Mutations in a minibinder against a bacterial O-methyltransferase

The binder covered two strands of the target, a bacterial O-methyltransferase, along with the neighbouring loops and helices. This surface mixed hydrophobic side chains with acidic ones and offered backbone for strand pairing. The 88-residue binder paired its first and third strands with the target's and laid its second helix alongside.

Target sequence: MKLVHGDALDHLADCSDVSFCFLDAEKEVYGACYEAVVGNMVSGGILVADNAINHEDTLRPMLDRALTDERVDALVVPIGKGELLCRKK

Starting binder: QPPREIFILIISRVGDKVRARVVFSVSESELSPEDIREVVDMVKDIVKEVDGDEKEVEIIFIAQPGPPVSSLKRFLRKVKRILRLLRQ

Predicted structure:
Amino acid sequence: MKLVHGDALDHLADCSDVSFCFLDAEKEVYGACYEAVVGNMVSGGILVADNAINHEDTLRPMLDRALTDERVDALVVPIGKGELLCRKK
Amino acid sequence: QPPREIFILIISRVGDKVRARVVFSVSESELSPEDIREVVDMVKDIVKEVDGDEKEVEIIFIAQPGPPVSSLKRFLRKVKRILRLLRQ
Repeated sequence: MKLVHGDALDHLADCSDVSFCFLDAEKEVYGACYEAVVGNMVSGGILVADNAINHEDTLRPMLDRALTDERVDALVVPIGKGELLCRKK
Repeated sequence: QPPREIFILIISRVGDKVRARVVFSVSESELSPEDIREVVDMVKDIVKEVDGDEKEVEIIFIAQPGPPVSSLKRFLRKVKRILRLLRQ
């Protein structure tokens, strides 16, 4: 087990071979987190982003990006507060 | 401005090992050894749900100043709950 202090976005860019990711971040950084993770995901990897229905207006830019992103198959599922589910192609 | 709230769980495969990275915001004064152990156990449970049994797990915490550790525990409980619902 290791504890590191630092900027989350810098560390996300260094995470390779990502097979699973669950995002629950402030609306202002969701898009940057999404891009950093999906760019490093393996084929068949899964990303889940929380609050896709209850904060749809605020998350709209990231949701629109994910739903049109050719790198993934994406959908919003009505569980919890709405989960964006992405599968890296 | 209020502290930035970031909670992210990332799982990667590195050879025969699974690496779990937990990115979170937490107040440094609230990170006790008992809290760390509980969070480690919760992360291992989640990895088991995602990748199955008996994988070696390397856990890396990436900490930023932020809200209390109870918020991190709440996040991990949410991840486990959502994973169970997605599998049904």

All structures and binding effects were computed rather than measured, and they may be mistaken. Each design was made from, and compared with, the reference, meaning the best design up to that point. Residues belong to the binder unless labelled as the target's.

Design 1. Pro2→Asn changed a loop residue with no lasting target contact, and Val79→Thr a second-helix residue resting on target Phe22. The variant was predicted to bind about as well as the reference, which was kept. Asn2 remained free, and Thr79 still met the ring, probably because threonine is branched like valine and similar in size.

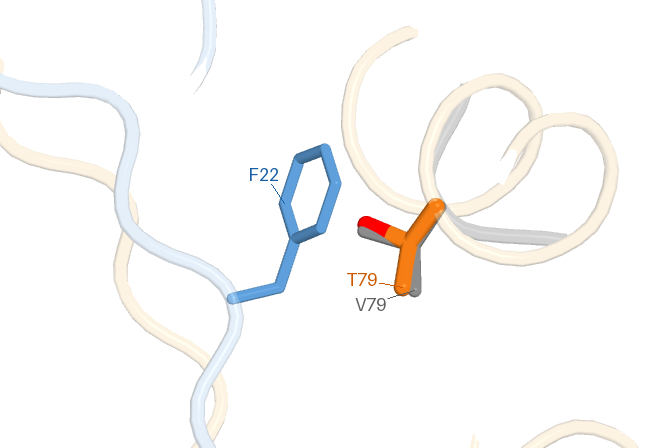
Val79→Thr beside target Phe22, with the old side chain in gray, the new one in orange and the target in blue. In every panel, a dashed line is a polar contact in that particular model; a bond that most other predictions lack is treated as absent in the text.

Design 2. Val79→Thr was paired with Ile6→Val in the first strand, where isoleucine touched target Ala8, Ala25 and Val29. The predicted interface was likely on a par with the reference, and neither mutation was kept. Thr79 held its contact, while Val6 reached only target Ala25, suggesting that the other two contacts contributed little.

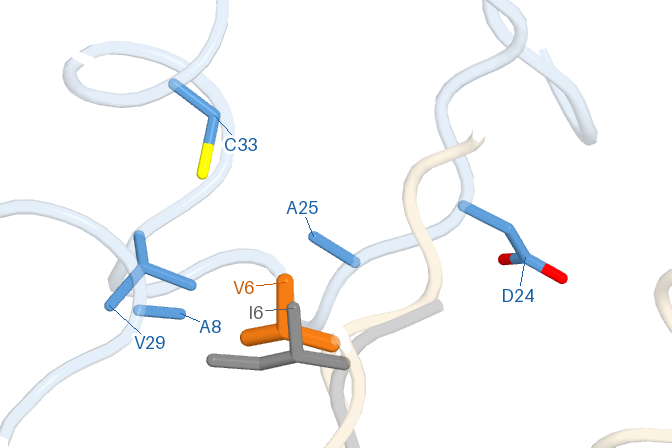
Ile6→Val near target Ala8, Ala25 and Val29.

Design 3. Ile60→Met altered a third-strand residue that only grazed target Lys2 and Val4. The mutation left the modelled interaction essentially undisturbed and was not adopted. The longer, more flexible methionine lay against both residues, but this extra contact apparently added little.

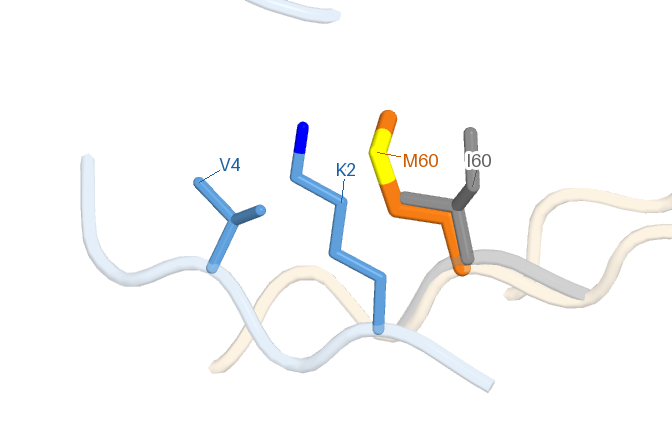
Ile60→Met beside target Lys2 and Val4.

Design 4. Glu5→Arg changed a loop residue hydrogen-bonded through its backbone to target Glu26, and Phe75→Leu a second-helix residue lying on target Phe22 and Asp24. The variant was predicted to be about as effective a binder, so the reference stood. Arg5 added packing on target Glu26, but Leu75 made only glancing contact and Lys78 lost its salt bridge to target Asp24. Gains and losses may have cancelled.

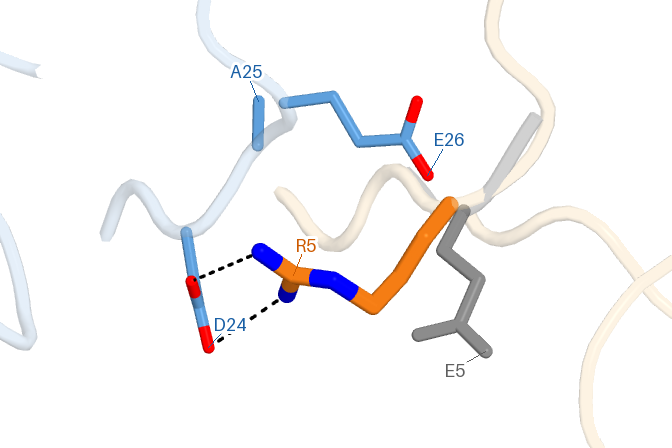
Glu5→Arg near target Asp24, Ala25 and Glu26.

Design 5. Pro3→Asn, Arg4→Pro and Glu5→Arg rebuilt the opening loop, where Pro3 had no stable contact and the other two met target Glu26. The predicted interface was likely better, and this design became the reference. Asn3 stayed free, Pro4 lay against target Glu26 and Val29, and Arg5 formed a salt bridge with target Asp24. A positive charge plausibly suited this acidic patch, and proline may have stiffened the loop, though no mutation was tested alone.

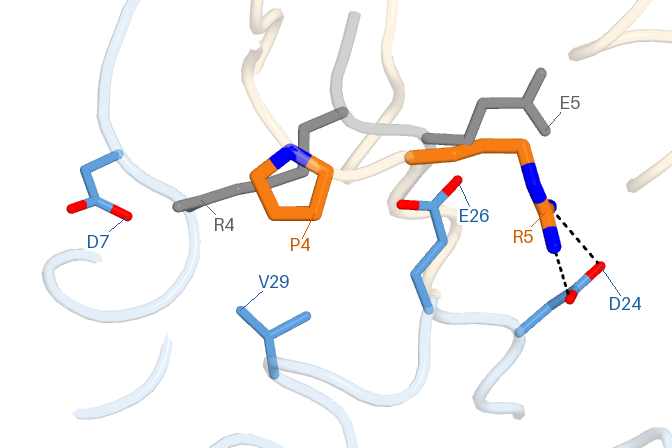
Glu5→Arg and Arg4→Pro near target Asp24, Glu26 and Val29.

Design 6. Ile59→Asn changed a third-strand residue whose backbone paired with target Lys2, and Ile82→Gly a second-helix residue packed against target Phe22 and Glu83. Together they undermined the modelled interaction and were dropped. Asn59 kept the pairing and touched target Met1, whereas Gly82 lost both contacts and Lys78 left target Phe22. Reduced cover of that ring was a plausible cause, and glycine also tends to destabilize helices.

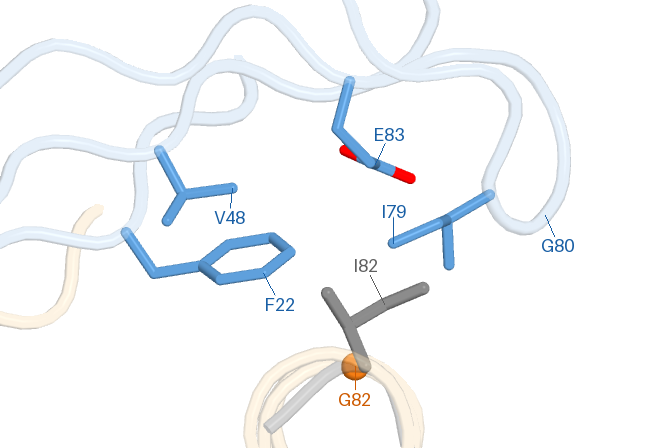
Ile82→Gly near target Phe22, Val48 and Glu83.

Design 7. Ile6→Val was combined with Glu58→Asp and Ala63→Thr in the third strand. Ile6 touched target Ala8 and Val29, Glu58 brushed target Lys2, and Ala63 paired with the backbone of target Val4 and Gly6. Predicted binding was about equal, and the reference was retained. Val6 met target Ala8 and Ala25, Asp58 lost contact, and Thr63 kept the pairing while reaching target Leu3. These small exchanges seemed to matter little overall.

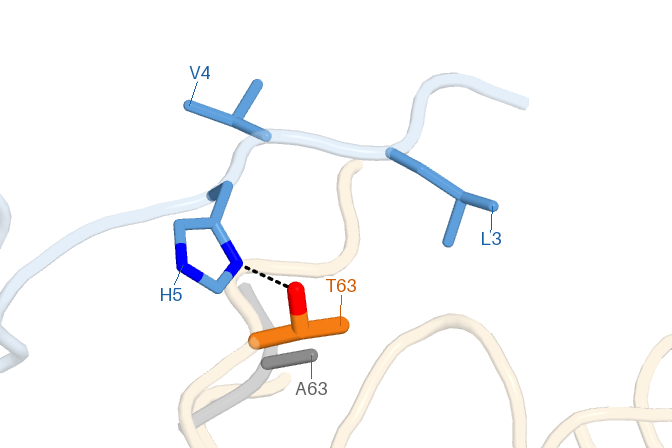
Ala63→Thr beside target Leu3, Val4 and His5.

Design 8. Ile10→Val shortened a first-strand side chain that sat against target Leu12, Cys15 and Val18. The computed interface was likely better, making this the new reference. Val10 kept the last two contacts but no longer reached target Leu12, and Lys78 came off target Phe22. The smaller residue may have fitted more easily, although the contacts alone did not explain the gain.

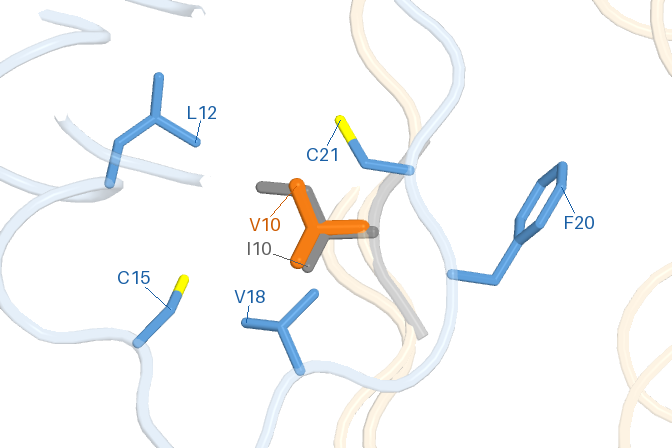
Ile10→Val among target Leu12, Cys15, Val18 and Cys21.

Design 9. Phe75→Trp and Ile82→Ser changed two helix residues that shared target Phe22 and also touched target Asp24 and Glu83, respectively. The pair weakened the predicted interaction and was discarded. Trp75 added a hydrogen bond to target Asp50, but Ser82 lost target Glu83, and Ala63 and Gln64 each lost hydrogen bonding to the target backbone. Either the larger ring or the small polar serine could have unsettled the fit.

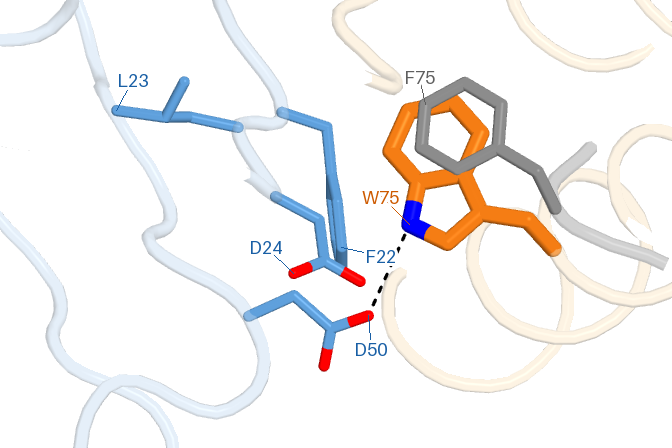
Phe75→Trp near target Phe22, Asp24 and Asp50.

Design 10. Val10→Ile restored the original residue where valine touched target Cys15 and Val18. Ile11→Tyr changed its neighbour, which paired with target Ser19 and Phe20 and packed on the latter. The variant was predicted to be a weaker binder and was set aside. Ile10 touched more of the target and Tyr11 kept the old contacts, but Ser12 left target Val18 and Arg13 unpaired from target Asp17. Added bulk may have lifted the strand's end, though undoing design 8 might alone explain the loss.

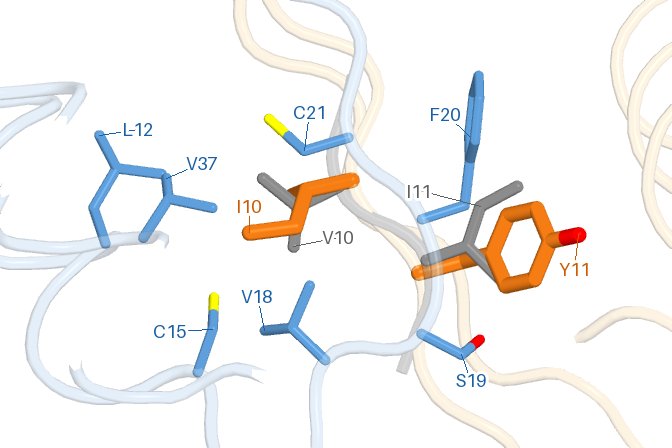
Val10→Ile and Ile11→Tyr near target Leu12, Val18, Ser19 and Phe20.

Design 11. Asp51→Leu changed a first-helix residue that skimmed target Ser19, and Ala63→Pro the residue paired with target Val4 and Gly6. The predicted interface was likely better, and both mutations entered the reference. Leu51 still made little contact. Pro63, which has no backbone NH, gave up the pairing and rested on target Leu3, while Gln64 gained a hydrogen bond to target Gly6. Proline may have fixed a useful backbone shape, but removing a negative charge could also have helped.

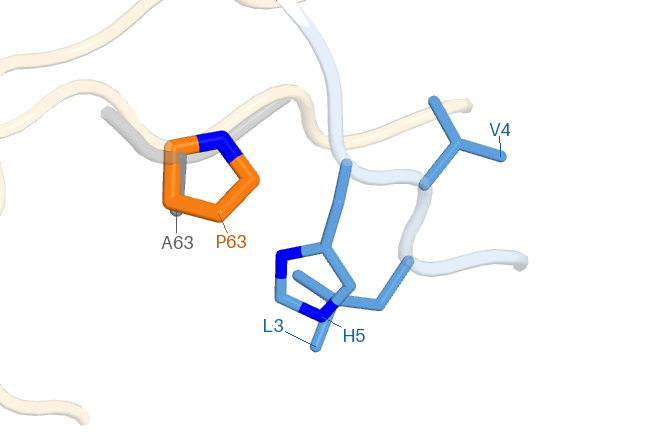
Ala63→Pro beside target Leu3, Val4 and His5.

Design 12. Leu51→Val, Ile60→Met and Ile62→Thr were made together. Leu51 grazed target Ser19, both isoleucines touched target Val4, and Ile62 also met target His11. The mutations undermined the modelled interaction and were not kept. Val51 lost contact, Thr62 retained only target His11, and Gln64 lost its hydrogen bond to target Ala8. Since Met60 had been tolerated alone, reduced hydrophobic bulk at 62 or 51 was the likelier cause.

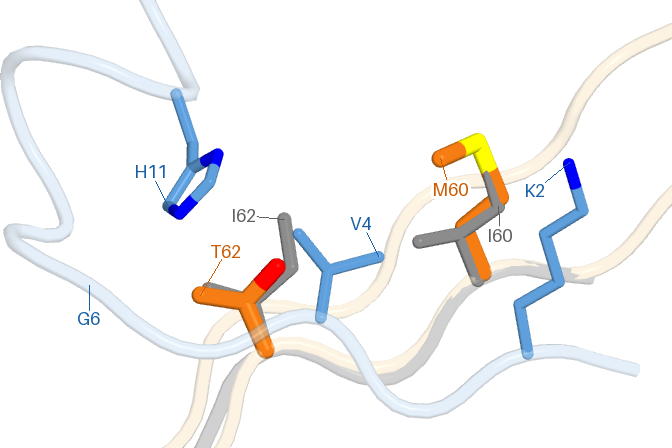
Ile62→Thr and Ile60→Met near target Lys2, Val4 and His11.

Design 13. Ile82→Val trimmed the helix residue lying against target Phe22 and Glu83. The variant was expected to bind about equally well, leaving the reference in place. Valine held both contacts, unlike glycine or serine, so a branched hydrophobic residue of this size appeared sufficient.

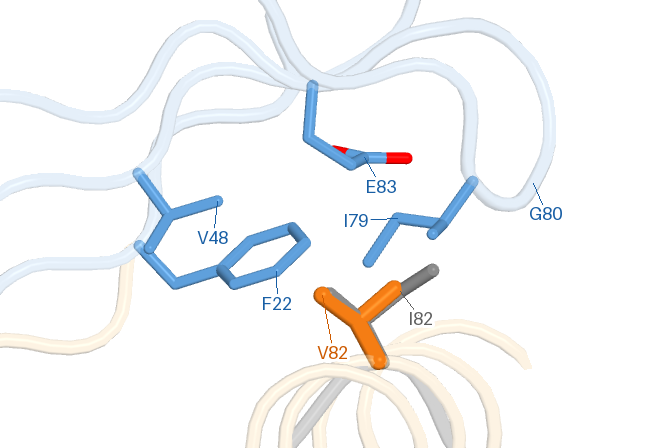
Ile82→Val near target Phe22, Val48 and Glu83.

Design 14. Pro67→Phe changed a loop residue with no persistent target contact. The computed interface was likely equal to that of the reference, which stayed. Phe67 found no partner either, and the contacts gained and lost elsewhere apparently balanced out.

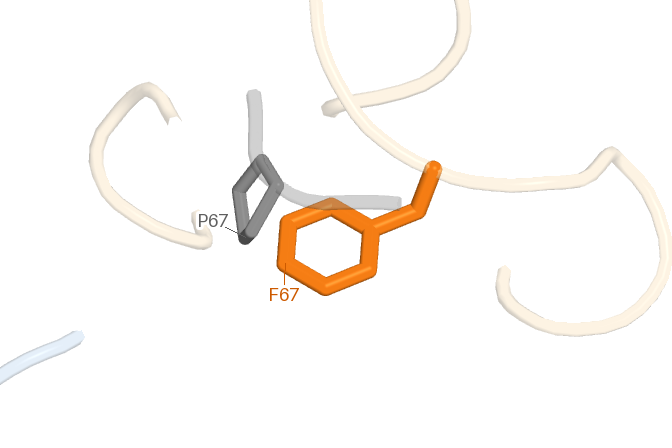
Pro67→Phe, with the old binder laid onto the new pose and no target residue close enough to draw.

Design 15. Leu9→Phe, Glu58→Ser and Ile82→Phe were combined. Leu9 paired with the backbone of target Phe22, Glu58 by now formed a salt bridge with target Lys2, and Ile82 touched target Phe22 and Glu83. The predicted interaction was severely undermined, and all three were dropped. Phe9 reached target Phe20 and Phe82 reached target Val48, but the salt bridge disappeared and Val50 left target Phe20. Two new rings may have crowded this face, though their effect could not be separated from the lost charge.

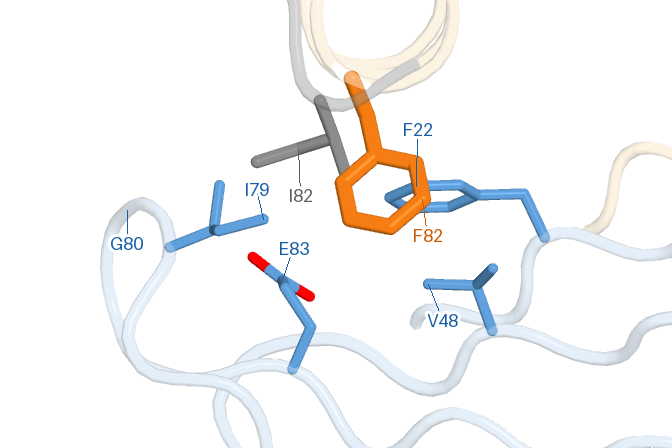
Ile82→Phe near target Phe22, Val48 and Glu83.

Design 16. Leu86→Ile changed a second-helix residue that touched target Ile79 and Leu85. The variant was predicted to match the reference and did not replace it. Ile86 kept only target Leu85, and Lys78 slipped off target Phe22, suggesting that this end of the helix tolerated a change in hydrophobic shape.

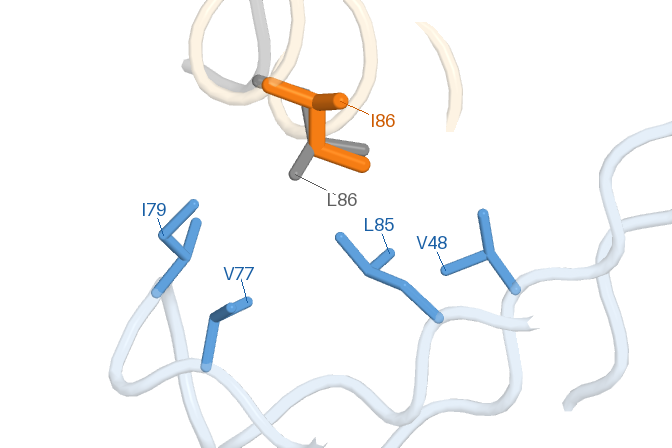
Leu86→Ile near target Ile79 and Leu85.

Design 17. Phe7→Lys changed a first-strand residue paired with the backbone of target Asp24, and Ile36→Leu a first-helix residue on target Met1. The modelled interface was likely worse, so the reference was kept. Leu36 held its contact. Lys7 formed a salt bridge with target Asp24, while Arg5 switched its own to target Glu26. The lysine may merely have displaced an existing partner at the cost of an aromatic side chain.

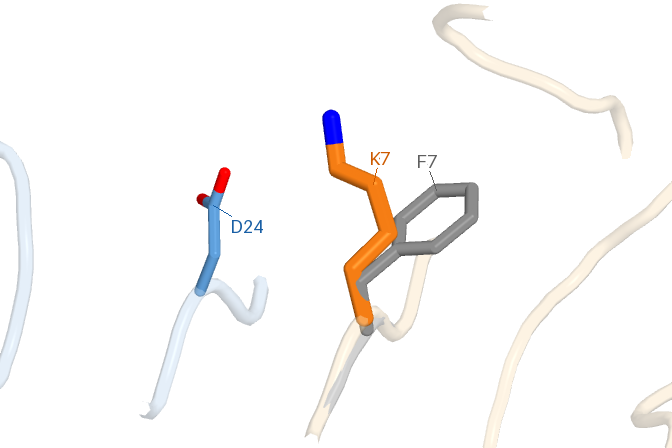
Phe7→Lys beside target Asp24.

Design 18. Ile11→Lys replaced the residue that paired with target Ser19 and Phe20 and lay on the Phe20 ring. The mutation greatly weakened the predicted interaction and was rejected. Lys11 lost all those contacts and paired with the backbone of target Asp17 instead. A charge was probably poorly suited to this hydrophobic site, so the strand sat differently.

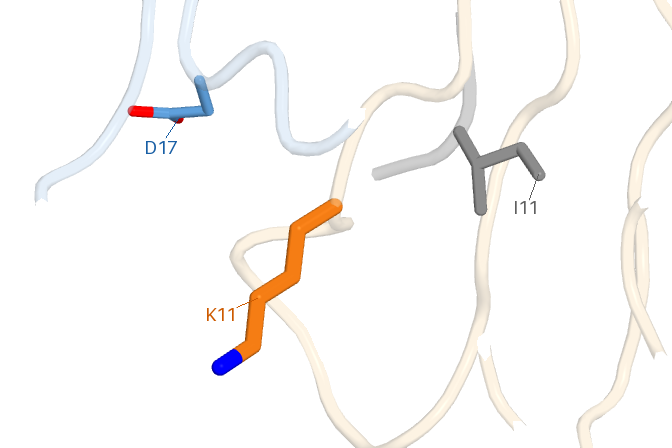
Ile11→Lys near target Asp17, with the old binder laid onto the new pose.

Design 19. Arg5→Lys changed the loop residue engaging target Asp24 and Glu26, and Arg21→Lys a second-strand residue on target Cys15. The variant was predicted to be an equally effective binder, and the reference stood. Both lysines kept those contacts, and Lys21 added a hydrogen bond to the backbone of target His11. Either long, positive side chain seemed to serve.

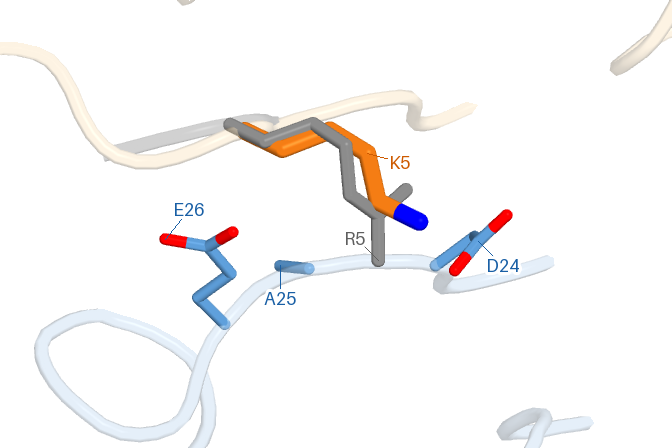
Arg5→Lys near target Asp24, Ala25 and Glu26.

The best design overall was design 11, which carried Pro3→Asn, Arg4→Pro, Glu5→Arg, Ile10→Val, Asp51→Leu and Ala63→Pro. It was predicted to bind far better than the starting design, with a confidently modelled interface.

Final binder: QPNPRIFILVISRVGDKVRARVVFSVSESELSPEDIREVVDMVKDIVKEVLGDEKEVEIIFIPQPGPPVSSLKRFLRKVKRILRLLRQ

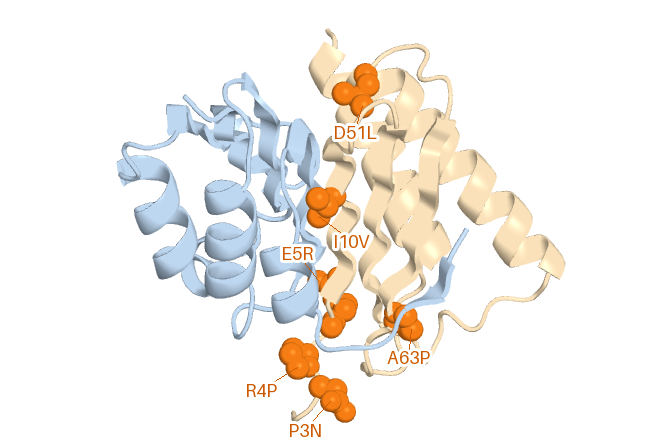
The final complex, with the target in pale blue, the binder in pale orange and the side chains that differ from the start as orange spheres.

The predictions favored a binder that paired with both target strands, through positions 7, 9, 11 and 13 on one side and 59 and 61 on the other. They favored moderately sized hydrophobic side chains between and around these pairings: valine at 10, isoleucine at 11 on target Phe20, and isoleucine or valine at 82 on target Phe22. Ile8 and Phe61 also packed against the target but were never varied. At the acidic patch around target Asp24, the preferred arrangement was arginine or lysine at 5 together with Lys78. Prolines at 4 and 63 and leucine at 51 belonged to improved designs, though none was tested alone.

The clearest thing to avoid was lysine at 11. With less certainty, because they came in combinations, the predictions also disfavored glycine, serine or phenylalanine at 82, phenylalanine at 9, lysine at 7 and threonine at 62. Positions 6, 60, 67, 79 and 86 tolerated the mutations tried, and added contacts did not reliably improve predicted binding.